Interviewer: The target is an HTH gntR-type domain-containing protein from Enterocloster clostridioformis.

Target sequence: MKSIAKQRIDSIVYERLLENIKKGVWKSGDKLPSEPELSKQLSVSRASVRSALNKLKVIGLIEVRKGFLCVGRRGAF

Starting nanobody, numbered sequentially: QVQLQESGGGLVQPGGSLRLSCAASGSIFSNAIFGWYRQPPGKQREWVATILPSGFAAYADSVKGRFAISRDNAKNTVYLQMNDLKPEDTAVYYCNAFYGDTDSWGQGTQVTVSS

Structure prediction before any mutation:
Amino acid sequence: MKSIAKQRIDSIVYERLLENIKKGVWKSGDKLPSEPELSKQLSVSRASVRSALNKLKVIGLIEVRKGFLCVGRRGAF
Amino acid sequence: QVQLQESGGGLVQPGGSLRLSCAASGSIFSNAIFGWYRQPPGKQREWVATILPSGFAAYADSVKGRFAISRDNAKNTVYLQMNDLKPEDTAVYYCNAFYGDTDSWGQGTQVTVSS
């Protein structure tokens, strides 16, 4: 059973990454930091980062290229 | 193991301000994620604010612009500055520390907003 704090933290990580794309911190075609790098930068678990990245992949804002994640073409608003 | 002690609650009129404190014991303060949650009378505990070790803060929509969470690593203390208080902010406020997939909770401090 997930704690309410864990569920909230996962949502916060997702919104933070989404905000970076929306504000243009990461531009269309940019390579994202790796899961370990994001985990260290945000001081959260890799599982929380992975969950957030998967959500961004599902909605098409990031994509896999050559074994790494990039901001997709649709991420340039 | 982290022990948490909230303080600063009380009775305040609508529009007033309070500052809650959460004193943390233990060696993990600088690496823990801290949050404030509240339990209004007769309701389930709900999220208010979270602050990451990096200093990044997030808030529930109902408190954005009115509440500010902060942390002081030198004092091992987390704060919640609450401004423009409303009757619906009446609740027991709980401090949470999250580290290593484990929660620690304080015993809570009562905030009552009533005229």

Designer: Every structure and outcome here is computed; none of these binders has been made or tested.

Interviewer: Say what the binder replacements Ile33Phe and Phe98Tyr do to the interaction.

Designer: It is predicted to hold, so the starting design remains the reference. In CDR1, Phe33 keeps the contact with target Ile9 and adds Val44. In CDR3, Tyr98 adds target Ala5 to Lys6 and Ile9. But framework Tyr37 and Trp105 lose target Ala5 and Ile4, respectively, perhaps cancelling the gains.

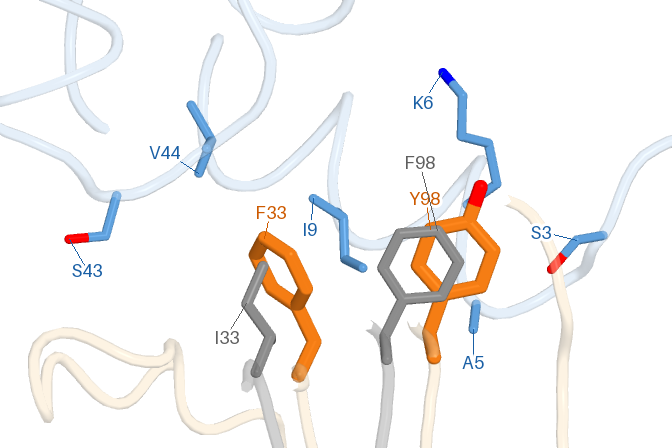
Phe98Tyr and Ile33Phe near target Lys6, Ile9 and Val44, with old side chains gray, new ones orange and target residues blue. Each close-up shows one of several predicted models, with close polar atoms joined by dashes; a bond that most other predictions lack is treated as absent in the text.

Interviewer: Do Phe56Gln and Phe98Tyr strengthen binding?

Designer: No, predicted binding weakens. Phe56 in CDR2 lies against target Ile12 and Arg16, whereas glutamine only grazes Arg16, Gln41 and Leu42. Tyr98 keeps the old contacts, and binder Ala57 gains a backbone hydrogen bond to Arg16, which apparently cannot make up for the missing ring.

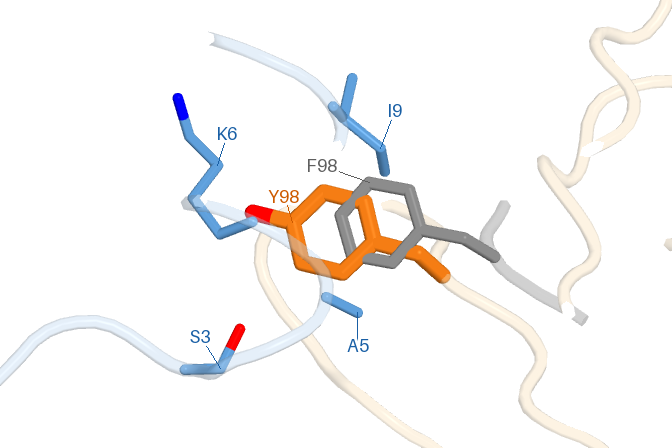
Phe98Tyr beside target Ser3, Ala5, Lys6 and Ile9.

Interviewer: Tell me whether Ile33Trp, Thr50Trp, Pro53Ser and Phe98Thr improve affinity.

Designer: No, predicted affinity drops sharply, and no reliable pose emerges. In the reference, CDR2 residues Thr50 and Pro53 touch target Ile12 and Ser43. Two tryptophans may crowd the interface while Thr98 covers less of target Ile9, but their effects cannot be separated.

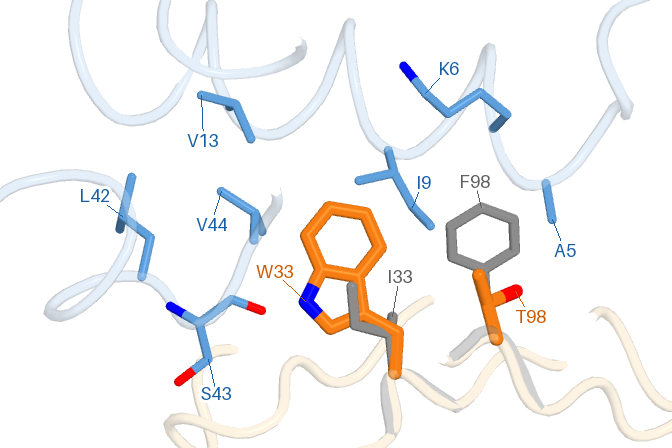
Ile33Trp and Phe98Thr overlaid on the reference pose, near target Lys6, Ile9 and Val44.

Interviewer: What do Phe56Leu and Phe98Glu do to the interaction?

Designer: They loosen it greatly in the model, leaving the binder's placement uncertain. Both remove rings that rest on target isoleucines. Glutamate might seem a partner for target Lys6, but it also brings charge beside the nonpolar Ile9, which could be costly.

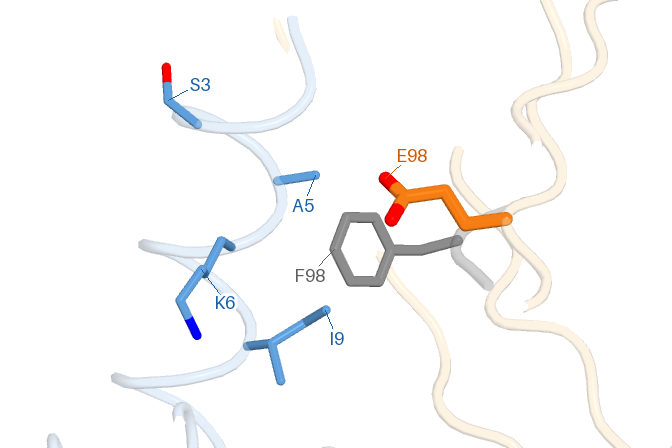
Phe98Glu with target Ala5, Lys6 and Ile9.

Interviewer: Do Ser54Thr, Phe56Met, Phe98Ile and Asp101Tyr strengthen binding?

Designer: No, computed binding is far weaker, with no trustworthy pose. Ser54 in CDR2 only brushes target Gln41 and Ser43, and Asp101 in CDR3 brushes Lys6. I suspect the loss of the more closely packed rings, though four simultaneous replacements leave that open.

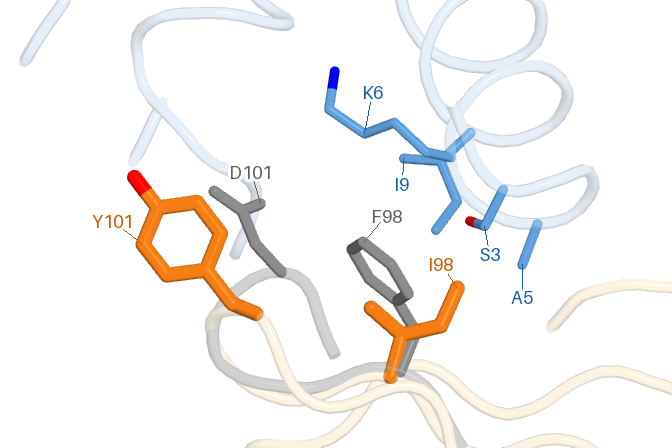
Phe98Ile and Asp101Tyr placed on the reference pose, near target Lys6 and Ile9.

Interviewer: Does affinity improve with Ile33Thr, Pro53Gln, Ser54Gln and Ala58Leu?

Designer: No, it is expected to fall steeply, and the docking is unresolved. Ala58 in CDR2 already touches target Ile12, so leucine may not fit. Threonine also puts a hydroxyl where Ile33 offers hydrocarbon to target Ile9, and losing proline may relax CDR2.

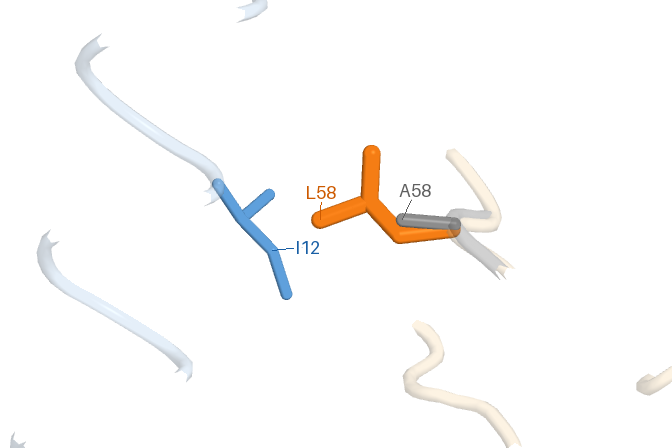
Ala58Leu superimposed on the reference pose beside target Ile12.

Interviewer: Say what Phe56Glu and Phe98Leu do to the interaction.

Designer: The prediction is a much looser interaction, without a dependable pose. Glutamate could in principle pair with target Arg16, but it gives up the ring covering Arg16 and Ile12. Leucine keeps position 98 nonpolar, and this pair cannot show its individual effect.

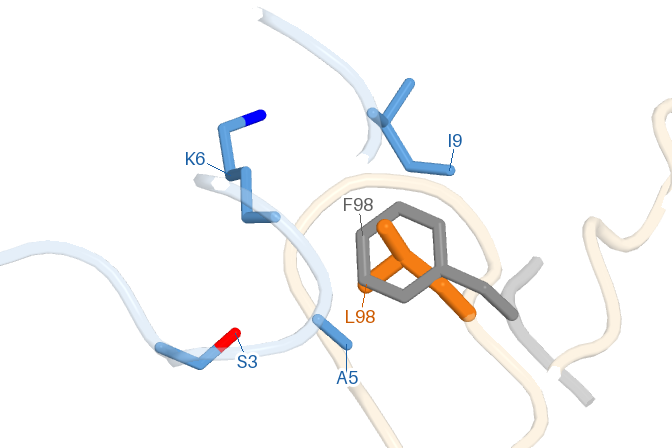
Phe98Leu next to target Ala5, Lys6 and Ile9.

Interviewer: Do Pro53Tyr and Phe56Tyr strengthen binding?

Designer: No, modelled binding stays about the same, and the reference stands. Tyr56 preserves the packing on target Ile12 and Arg16, suggesting room for a hydroxyl. Tyr53, despite its size, touches target Ser43 less than proline does. Elsewhere, binder Phe98 gains target Ala5 while framework Trp47 loses Ile12.

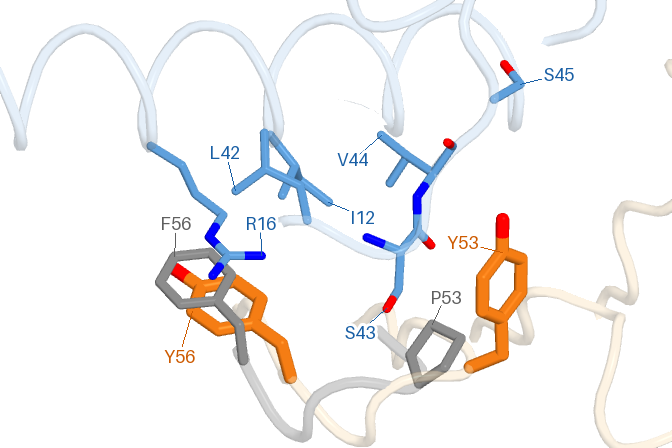
Phe56Tyr and Pro53Tyr near target Ile12, Arg16 and Ser43.

Interviewer: Tell me whether Thr50Val and Phe98Tyr improve affinity.

Designer: No, predicted affinity drops, and the pose is uncertain. Tyr98 is tolerated in the first round, so suspicion falls on Val50. Valine is about threonine's size and ought to suit target Ile12; the hydroxyl may matter, but the contacts don't explain how.

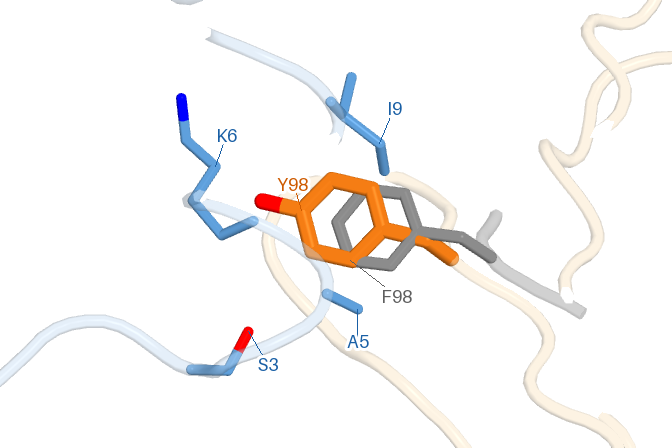
Phe98Tyr among target Ser3, Ala5, Lys6 and Ile9.

Interviewer: How do Leu52Val and Phe56Val affect the interaction?

Designer: They loosen it severely in the prediction, and no convincing arrangement appears. Leu52 in CDR2 reaches target Val44, and Phe56 spans Ile12 and Arg16. Valines are still hydrophobic, but may be too short to fill those spaces.

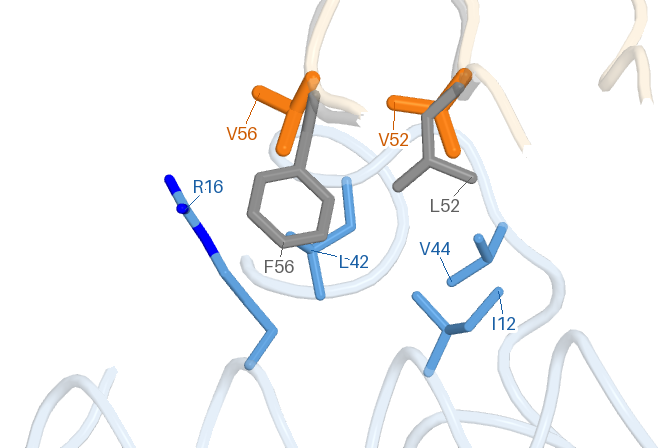
Leu52Val and Phe56Val laid onto the reference pose, near target Ile12, Arg16 and Val44.

Interviewer: Do Ile33Leu and Thr50Asn strengthen binding?

Designer: No, expected binding is much weaker, and the model cannot place the binder reliably. Leucine shifts the branching of the side chain facing target Ile9, while asparagine brings a polar amide toward Ile12. Either could spoil a close fit.

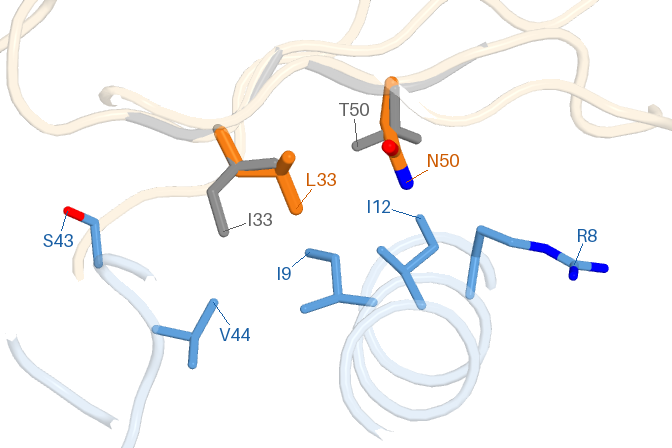
Ile33Leu and Thr50Asn set on the reference pose, near target Ile9 and Ile12.

Interviewer: Is affinity improved by Leu52Phe and Phe56Tyr?

Designer: Yes, predicted affinity improves, and this becomes the reference. Phe52 keeps target Val44 and also reaches Ile12, while Tyr56 leaves Ile12 and stays against Arg16. The larger residue at 52 plausibly fills the hydrophobic patch better. Tyr56 brings no gain in its earlier pairing, which points toward Phe52, though the two may cooperate.

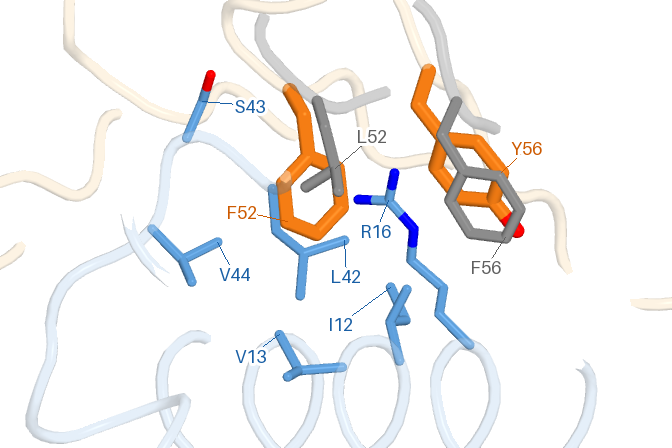
Leu52Phe and Phe56Tyr beside target Ile12, Val13, Arg16 and Val44.

Interviewer: Say what Ser54Thr and Tyr56Gln do to the interaction.

Designer: The modelled interaction loosens greatly, with no credible pose. Ser54 only skims target Ser43, whereas Tyr56 packs against Arg16. A flat ring can lie along an arginine side chain, and glutamine again looks a poor substitute, although Thr54 may share the blame.

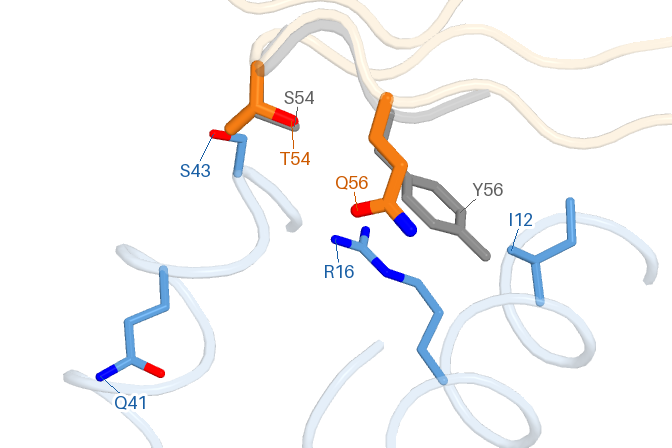
Tyr56Gln and Ser54Thr overlaid on the reference pose, near target Arg16 and Ser43.

Interviewer: Do Ser54Ile, Tyr56Ser, Ala58Arg and Asp103His strengthen binding?

Designer: No, predicted binding is far weaker, and the pose is unsettled. The ring at 56 goes, and a long, charged residue replaces the alanine against target Ile12. Asp103 in CDR3 hydrogen-bonds to target Ser3 and touches Ala5, which histidine may not reproduce. Any of these could contribute.

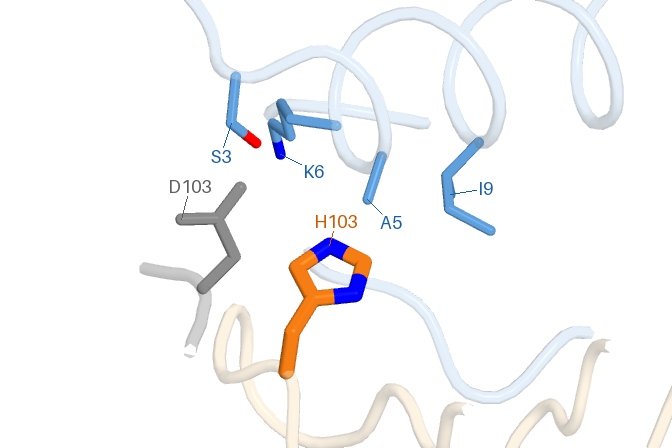
Asp103His near target Ser3, Ala5 and Lys6.

Interviewer: Tell me whether Ser54Asp and Tyr99His improve affinity.

Designer: Yes, computed affinity improves, and both enter the reference. Where serine hardly meets target Ser43, Asp54 forms a salt bridge with Arg16, supplying a complementary charge while Tyr56 stays in place. That is the likely source of the gain, since neither residue at CDR3 position 99 makes steady target contact.

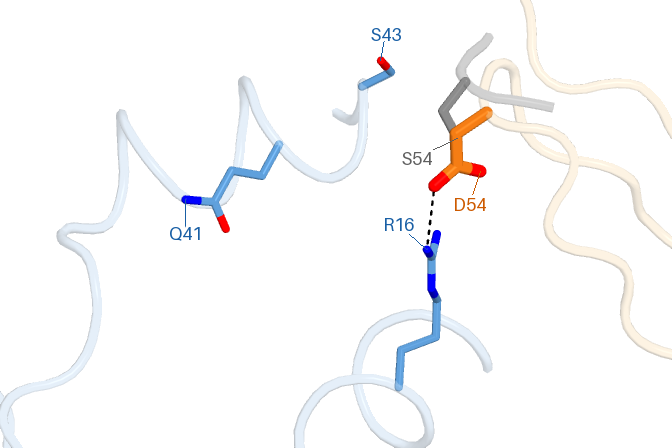
Ser54Asp with target Arg16, Gln41 and Ser43.

Interviewer: What happens to the interaction with Phe52Leu, Pro53Gly, Asp54Tyr and Asn96Ser?

Designer: It is predicted to loosen greatly. Phe52 touches target Ile12, Val13 and Val44, but leucine retains only Val44. Tyr54 trades the salt bridge for packing on target Leu42, Gly53 scarcely reaches Ser43, and Ser96 in CDR3 loses a faint contact with Ala5. Elsewhere, binder Asp103 gains a hydrogen bond to the target Ile4 backbone, and Phe98 picks up Ala5 as Tyr37 loses it. The CDR2 losses probably dominate.

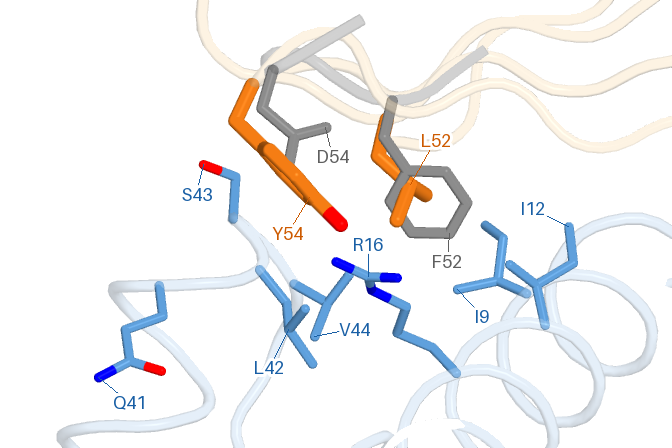
Phe52Leu and Asp54Tyr near target Ile12, Arg16, Leu42 and Val44.

Interviewer: Do Ala32Leu, Ile33Val, Phe98Leu and Asp103Glu strengthen binding?

Designer: Yes, predicted binding strengthens, and all four join the reference. Leu98 still packs against target Lys6 and Ile9, Glu103 keeps the hydrogen bond to Ser3, and binder Asp101 gains a backbone hydrogen bond to Lys6. Yet Val33 only grazes target Ile9, Ser43 and Val44, Phe52 loses Val13, and position 32 stays without steady contact. Smaller side chains may let CDR3 settle, but no single replacement can be credited. Leu98's tolerance here suggests that Glu56 is the trouble in their earlier pairing.

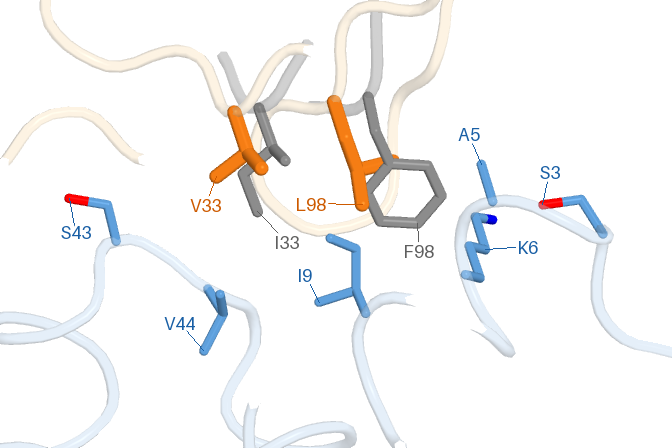
Phe98Leu and Ile33Val beside target Lys6, Ile9, Ser43 and Val44.

Interviewer: Does affinity improve with Pro53Thr, Ala58Tyr, Asn96Ile and Leu98Glu?

Designer: No, modelled affinity drops sharply, so the reference is kept. Glu98 retains target Ile9 but loses its packing on Lys6, despite their opposite charges, and Asp101's backbone hydrogen bond disappears. Thr53 has little contact with target Ser43, and Ile96, like asparagine, just brushes Ala5. Tyr58 adds target Arg16 to Ile12, without rescuing the combination.

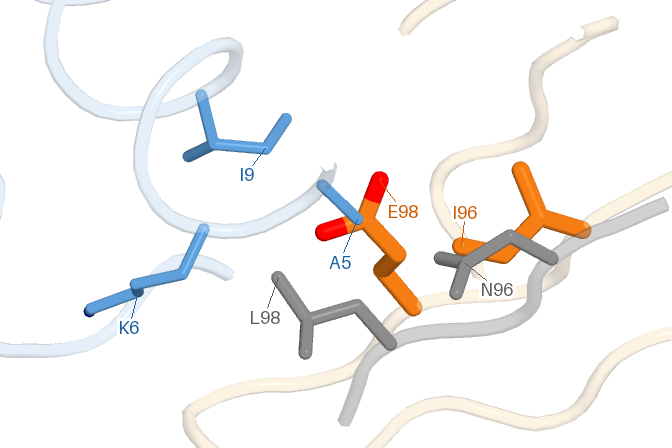
Leu98Glu and Asn96Ile near target Ala5, Lys6 and Ile9.

Interviewer: Which design is best overall?

Designer: The one carrying Ala32Leu, Ile33Val, Leu52Phe, Ser54Asp, Phe56Tyr, Phe98Leu, Tyr99His and Asp103Glu. It is predicted to bind far better than the start, with a confidently modelled interface.

Final sequence: QVQLQESGGGLVQPGGSLRLSCAASGSIFSNLVFGWYRQPPGKQREWVATIFPDGYAAYADSVKGRFAISRDNAKNTVYLQMNDLKPEDTAVYYCNALHGDTESWGQGTQVTVSS

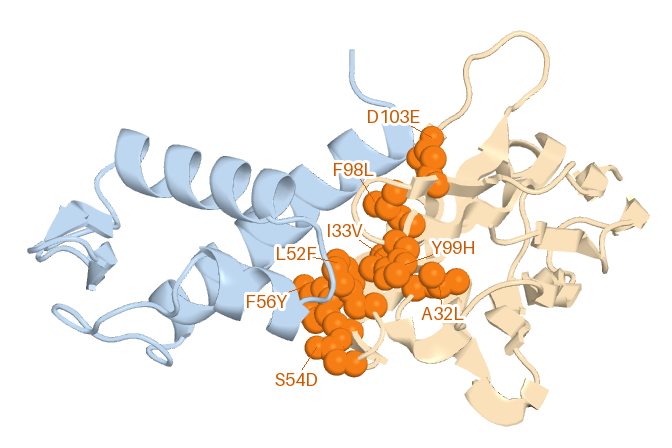
The final complex, with the target pale blue, the binder pale orange and side chains that differ from the start as orange spheres.

Interviewer: What does this target want from a binder?

Designer: The predictions favor close, largely nonpolar cover for its helical residues. Binder Tyr37 and Trp105 meet target Ile4 and Ala5, while Trp47 meets Arg8 and Ile12. Around target Ile12, they favor small residues at binder positions 50 and 58, threonine and alanine, with Phe52 bridging to Val44 and Pro53 resting on Ser43.

Target Arg16 is best served by a ring at binder position 56 and an aspartate at 54. Target Lys6 and Ile9 suit leucine or an aromatic residue at 98, with a nonpolar residue such as valine nearby at 33. An acidic side chain at 103 hydrogen-bonds to target Ser3, and the backbone at 101 to Lys6.

The predictions discourage removing the ring at 56, shrinking 52, replacing Thr50, enlarging 58 or putting glutamate at 98. Those warnings all come from combined replacements, so they are firmest where the pattern recurs, above all at position 56.